Designing a minibinder for an ArsR/SmtB family transcription factor

The binder covers a largely hydrophobic, mostly helical surface on an ArsR/SmtB family transcription factor from Rhodospirillales. All structures and outcomes here are computed and have not been verified by measurement.

Target sequence: MNLVAGEVSELMRALANPHRLMLLCQLVEGEKSVGELAEALDLRQPTVSQHLALMRRDDLVRSRREGQVIRYRLGRPEVGRMMGFLYQTFCGPGAAAGPQADEAASDSKSE

Starting binder, 81 residues in four helices: SIKKELIRLAAAIKRADRSFLRALAKVILPGVDDDDEEVEEVIELLIEAKRDFRSGAVEWFKEEGGDDDDDVEEFLRLIDA

The predicted pose of the binder on its target:
Amino acid sequence: MNLVAGEVSELMRALANPHRLMLLCQLVEGEKSVGELAEALDLRQPTVSQHLALMRRDDLVRSRREGQVIRYRLGRPEVGRMMGFLYQTFCGPGAAAGPQADEAASDSKSE
Amino acid sequence: SIKKELIRLAAAIKRADRSFLRALAKVILPGVDDDDEEVEEVIELLIEAKRDFRSGAVEWFKEEGGDDDDDVEEFLRLIDA
């Protein structure tokens, strides 16, 4: 019923946090573990875990245990719809999806 | 860098006009008509959240090692329009 007011504010706050924004974008693609997210975004696992824990409290993500690992996914279906819409609008296929758009950081000139 | 990607995203969010916010509201509230009062309420909440987005972003730049004041200043210009 009132699924919008809290989620909109918390989603906008997460969009203002680059780590959380990039984590949510990664989860649009599917479920991922802390290790997978940390590796994809070149972040340390404690940093990733901290952001995921905070977003889980706001129901932006949900987790499940799979053996020794915890896998995360987008939380409520409304969050998935919002993130999908935002992703298509701002990070759509033509705009190169998120982290895959970073340059190779090789400035060395070799002949 | 992640900072430059965030600046690009913030600029895109800043350009979101009321028409975009209405489209987003309808994604959040499936099955409602364009003229539904709930759509207008969501639009107003999104406008308020845009204000909160600014404050959260400033805190993030400070928290993640915002030694580069030029990046913070550019970001604030883009989201303040």

At the start, the binder's first helix lies against target Pro18, Leu21, Met22 and Phe90, its second against target Arg81, Met82 and Phe85, and its third along the target's stretch from Val4 to His19. Each candidate is made from the best design so far and compared with it.

How do I2Y, F20Q, I28M and L46V affect recognition of the target? Binder Ile2 touches target Met22, Phe20 meets target Phe85 and Phe90, Ile28 target Met82, and Leu46 target Met12. Predicted recognition suffers, and the changes are dropped. No reliable pose emerges, though trading a contacting aromatic ring for polar glutamine is one plausible cost.

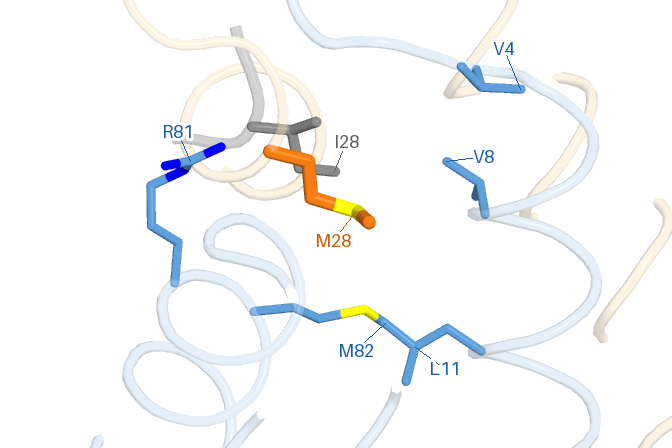
I28M near target Val8, Leu11, Arg81 and Met82, with the old side chain gray, the new one orange and target residues blue. The close-ups each come from a single predicted structure, whose polar contacts are dashed; the text counts only contacts that most of the models share.

Are L6K and L45P expected to enhance or reduce affinity? Binder Leu6 rests on target Pro18, and Leu45 on target Ala5. They are expected to reduce it and are discarded. The binder cannot be placed with confidence; lysine may bring charge to a nonpolar contact, and proline may disrupt the third helix.

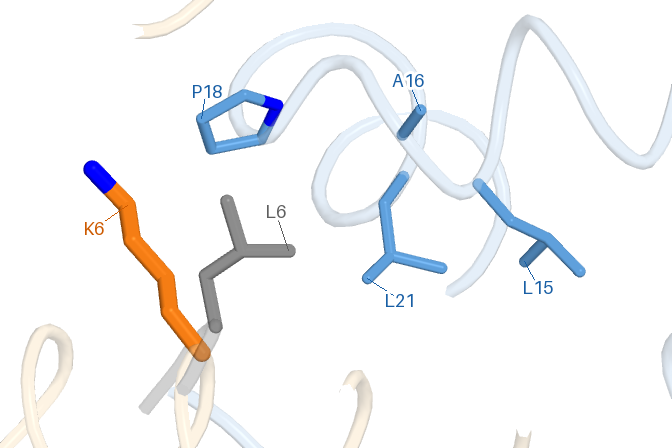
L6K, overlaid on the earlier pose, near target Leu15, Ala16, Pro18 and Leu21.

What do F20W and G56N do to affinity? Binder Phe20 lies against target Phe85 and Phe90, while Gly56 grazes target Ala16. They raise predicted affinity, and both are kept. In a shifted pose, Trp20 meets target Phe85, Leu86 and Thr89, while Asn56 stays peripheral. The larger ring probably covers this patch better, though its effect is not isolated.

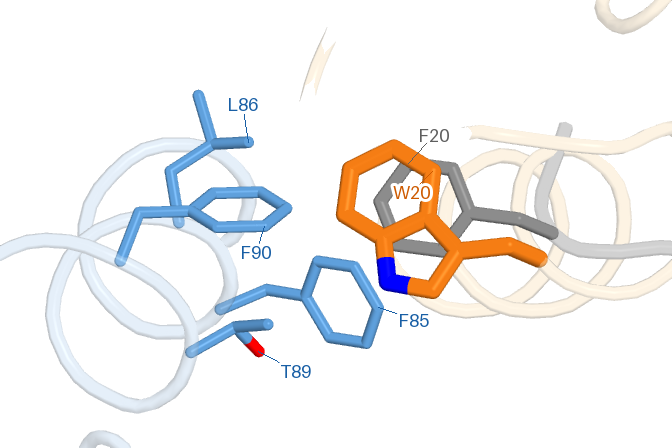
F20W among target Phe85, Leu86, Thr89 and Phe90.

What happens to recognition with I13M and E48K? Neither binder residue has a steady target contact in the current pose. Modelled recognition improves, and both carry forward. The binder shifts and Met13 reaches target Leu15 and Phe90, while Lys48 makes no lasting contact. Methionine's longer, flexible chain may suit the space between those hydrophobic groups.

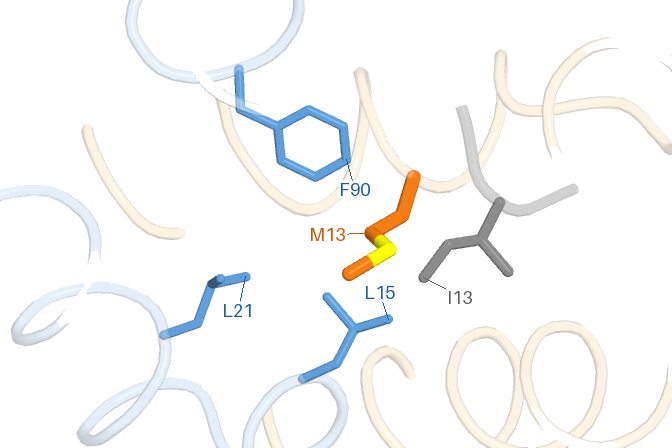
I13M beside target Leu15, Leu21 and Phe90.

Should V27A and E38K strengthen or weaken binding? Binder Val27 touches target Arg81 and Phe85 and hydrogen-bonds to Arg81 through its backbone; Glu38 lies against target Val4. They are expected to strengthen it and are retained. Ala27 keeps the bond and the Phe85 contact, so a small side chain seems sufficient. Lys38 touches target Leu3 as well as Val4, perhaps through its long hydrocarbon stem.

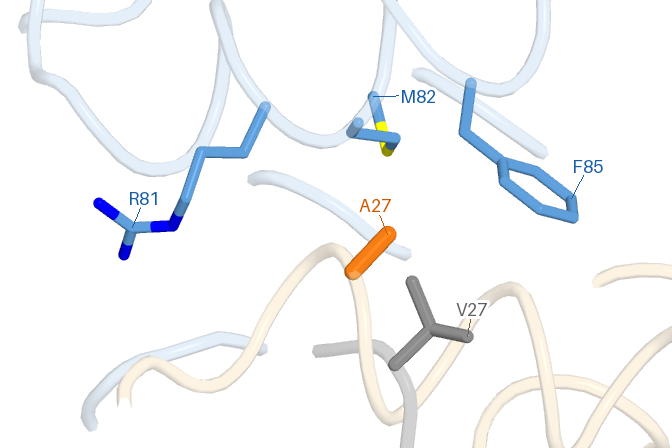
V27A beside target Arg81, Met82 and Phe85.

Where do I2M, E5Q, L9V and G65Y take affinity? Binder Ile2 contacts target Met22 and Leu43, Glu5 brushes target Met22, Leu9 meets target Met22 and Phe90, and Gly65 has no steady partner. Computed affinity rises, and all four stay. Met2 now touches target Pro18 and His19, Gln5 target Pro18, and Val9 target Leu15 and Phe90; Tyr65 gains no partner. The shifted pose suggests that the first helix settles into a better fit.

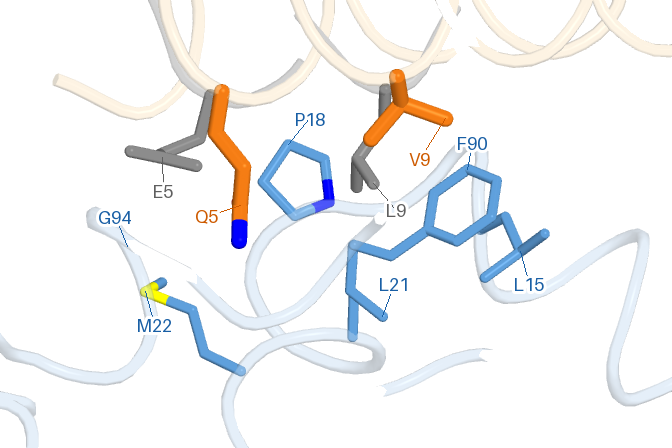
L9V and E5Q, with the old binder overlaid on the new pose, near target Leu15, Pro18, Met22 and Phe90.

How well is the target recognised after L24P, L45F, L46P and A57T? Binder Leu24 sits against target Met82, Phe85 and Leu86, Leu45 against target Ala5, and Leu46 against target Val8 and Met12; Ala57 skims target Ala16. Predicted recognition suffers badly, and the candidate is rejected. No dependable pose is found. Proline lacks the backbone NH that a helix needs, so two contacting helices are probably distorted.

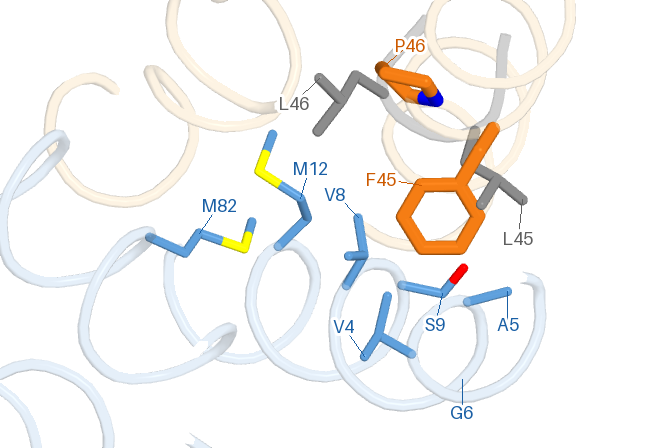
L45F and L46P, overlaid on the earlier pose, near target Ala5, Val8 and Met12.

Are A23R and P30G likely to enhance or reduce affinity? Binder Ala23 touches target Phe85, and Pro30, in a loop, rests on target Arg81. They are expected to reduce it and are left out. Arg23 still meets Phe85, but the pose moves and Gly30 only grazes Arg81. Glycine may loosen the loop, or arginine may fit poorly.

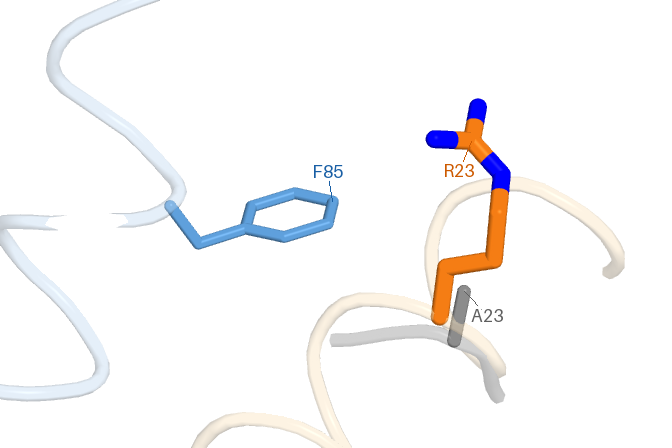
A23R beside target Phe85.

What do M2N, R8E, A12L and P30I do to affinity? Binder Met2 contacts target Pro18 and His19, Arg8 brushes target Gly94, Ala12 meets target Phe90, and Pro30 target Arg81. They lower predicted affinity sharply and are dropped. Leu12 and Ile30 keep those partners, but Asn2 makes only glancing contacts, Glu8 has no steady one, and binder Val9 leaves target Phe90. Losing the hydrophobic side chain at position 2 may help unseat the first helix.

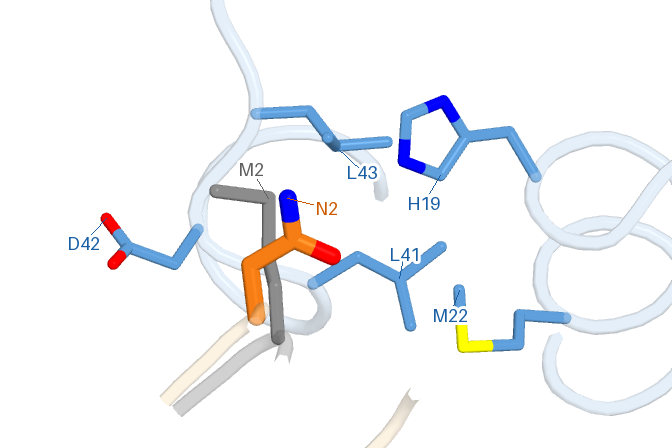
M2N, with the old binder overlaid on the new pose, near target His19, Met22 and Leu43.

How does recognition respond to A12V and A23K? Binder Ala12 lies against target Phe90, and Ala23 against target Phe85. Modelled recognition looks essentially the same, so neither is adopted. Val12 adds target Thr89 and Pro99, and Lys23 keeps Phe85, but binder Trp20 loses target Phe90 and Gln5 loses target Pro18. Gains and losses may cancel.

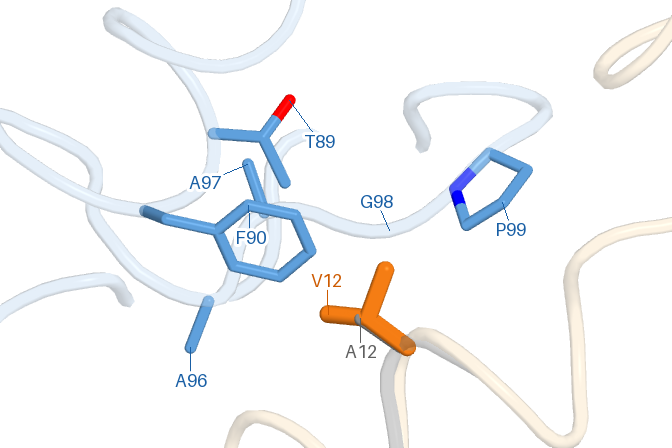
A12V, with the old binder overlaid on the new pose, near target Thr89, Phe90 and Pro99.

Would A57F and W60L enhance or reduce affinity? Binder Ala57 just reaches target Ala16, and Trp60 covers target Asn17 and Pro18. They are expected to reduce it greatly and are discarded. Phe57 grazes target Pro18 and Leu60 meets target Pro18 and His19, while binder Met2 and Gln5 lose Pro18. Redistributing bulk here seems to disturb the neighbouring first helix.

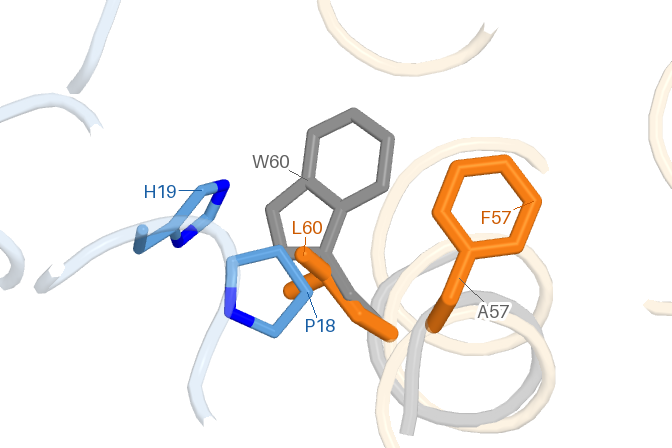
W60L and A57F, with the old binder overlaid on the new pose, near target Pro18 and His19.

What is the effect of M2I and E41K on affinity? Binder Met2 touches target Pro18 and His19, while Glu41 has no steady partner. They lower computed affinity and are not kept. Ile2 holds the same contacts and Lys41 gains none. Binder Gln5 loses target Pro18, but the contacts offer little explanation.

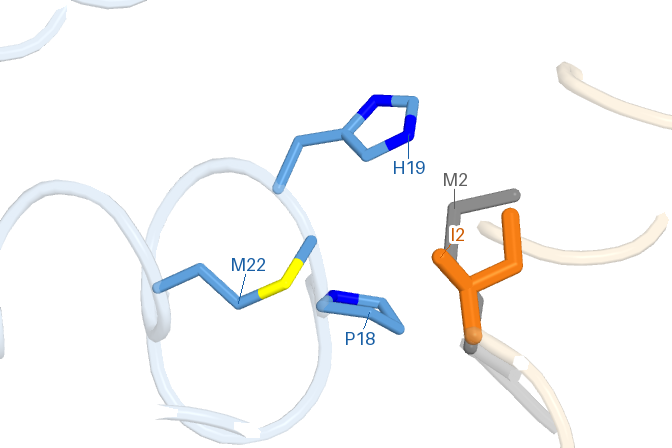
M2I beside target Pro18, His19 and Met22.

How is recognition affected by L6I, V9A, L29M and F53L? Binder Leu6 meets target Ala16 and Pro18, Val9 target Leu15 and Phe90, and Phe53 target Ala16; Leu29 skims target Met1. Predicted recognition suffers severely, and all four are dropped. The pose shifts, Ile6 loses Ala16 and Ala9 loses Leu15. Leu53 adds target Leu21, and Met29 brushes target Val4. Smaller side chains at 9 and 53 may leave the interface underfilled.

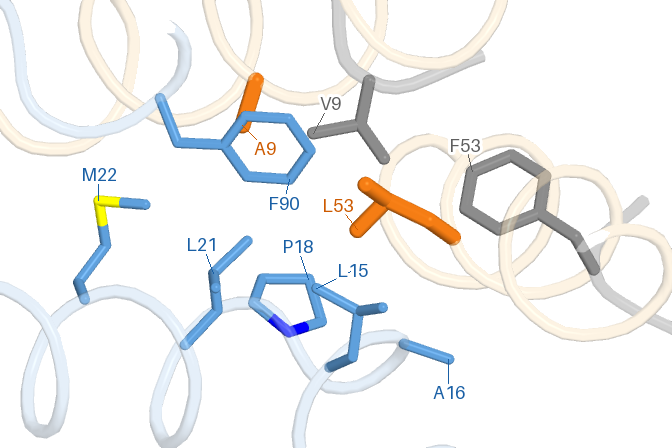
V9A and F53L near target Leu15, Ala16, Leu21 and Phe90.

Are M2I and P30Y expected to enhance or reduce affinity? Binder Met2 rests on target Pro18 and His19, and Pro30 on target Arg81. They are expected to do neither and are set aside. Ile2 keeps both partners, while Tyr30 only brushes Arg81. Isoleucine thus seems tolerated, which tentatively points to E41K as the earlier cost.

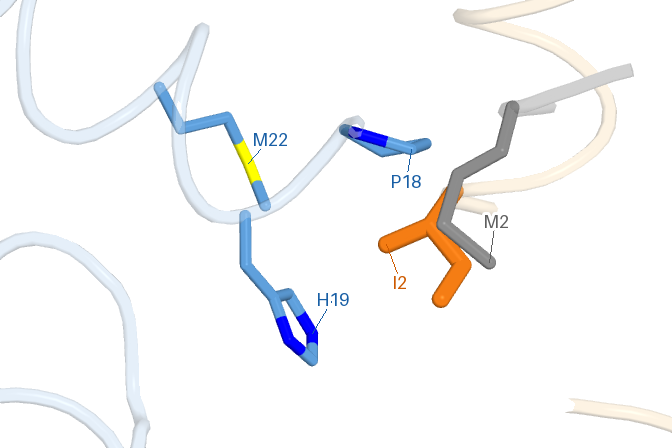
M2I near target Pro18, His19 and Met22.

What do A23R and A27V do to affinity? Both binder alanines touch target Phe85, and Ala27's backbone hydrogen-bonds to target Arg81. They lower predicted affinity, so the alanines remain. Those contacts survive and Val27 adds packing against Arg81, but binder Trp20 loses target Phe90 and Leu24 loses target Leu86. The added bulk may keep the second helix from seating closely.

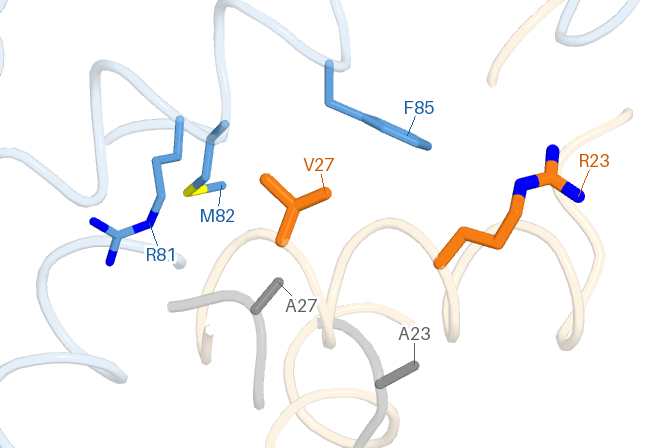
A27V and A23R beside target Arg81, Met82 and Phe85.

What becomes of recognition with L45M, K50F, D70P and D80N? Binder Leu45 touches target Ala5; Lys50, Asp70 and Asp80 have no steady target contact. Modelled recognition improves, and all four are kept. In a shifted pose, Met45 spans target Val8, Ser9 and Met12, and Phe50 meets target Leu15 and Phe90. Pro70 and Asn80 gain no partners, so the added hydrophobic packing is the likeliest cause.

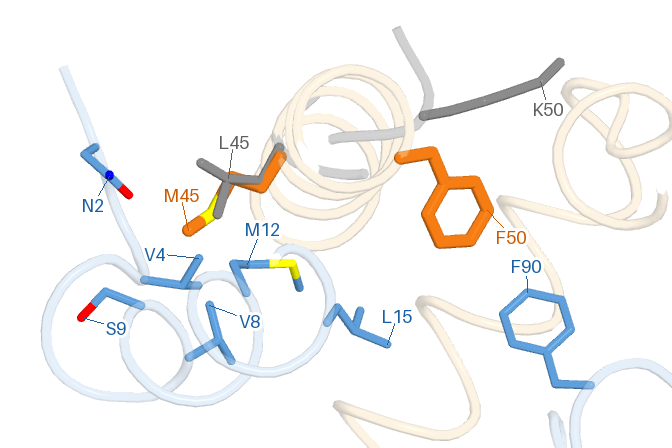
L45M and K50F, with the old binder overlaid on the new pose, near target Val8, Met12, Leu15 and Phe90.

This candidate is the best overall, predicted to bind far better than the start, with a confidently modelled interface.

Final binder: SMKKQLIRVAAAMKRADRSWLRALAKAILPGVDDDDEKVEEVIEMLIKAFRDFRSNAVEWFKEEYGDDDPDVEEFLRLINA

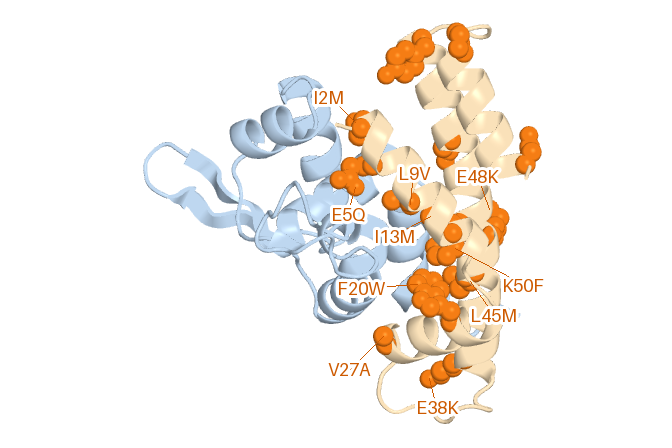
The final complex, with the target pale blue, the binder pale orange and side chains that differ from the start as orange spheres.

What does this target want from a binder? The predictions favor hydrophobic side chains sized to its surface, although changes come in groups and individual credit is uncertain. Target Phe90 is central, surrounded by binder Val9, Ala12, Met13, Trp20 and Phe50. Along target Met82, Phe85 and Leu86, the favored second helix pairs bulky Trp20 and Leu24 with small alanines at 23 and 27, and its backbone at 27 and 28 hydrogen-bonds to target Arg81.

Binder Met45, Leu46 and Ala49 cover target Met12, while nonpolar Met2, Leu6 and Phe53 gather around target Pro18. Polar side chains complete the fit by hydrogen-bonding to the target's backbone: binder Arg8 at Gln88, Thr89 and Gly92, Glu41 at Leu3 and Val4, and Asn56 at Ala16.

For the binder, the predictions argue against prolines within the contacting helices, polar replacements at 2, 6 or 20, charge reversal at 8 or 41, and arginine at 23. They also disfavor shrinking positions 9 and 53 together, or pairing a larger residue at 57 with a smaller one at 60.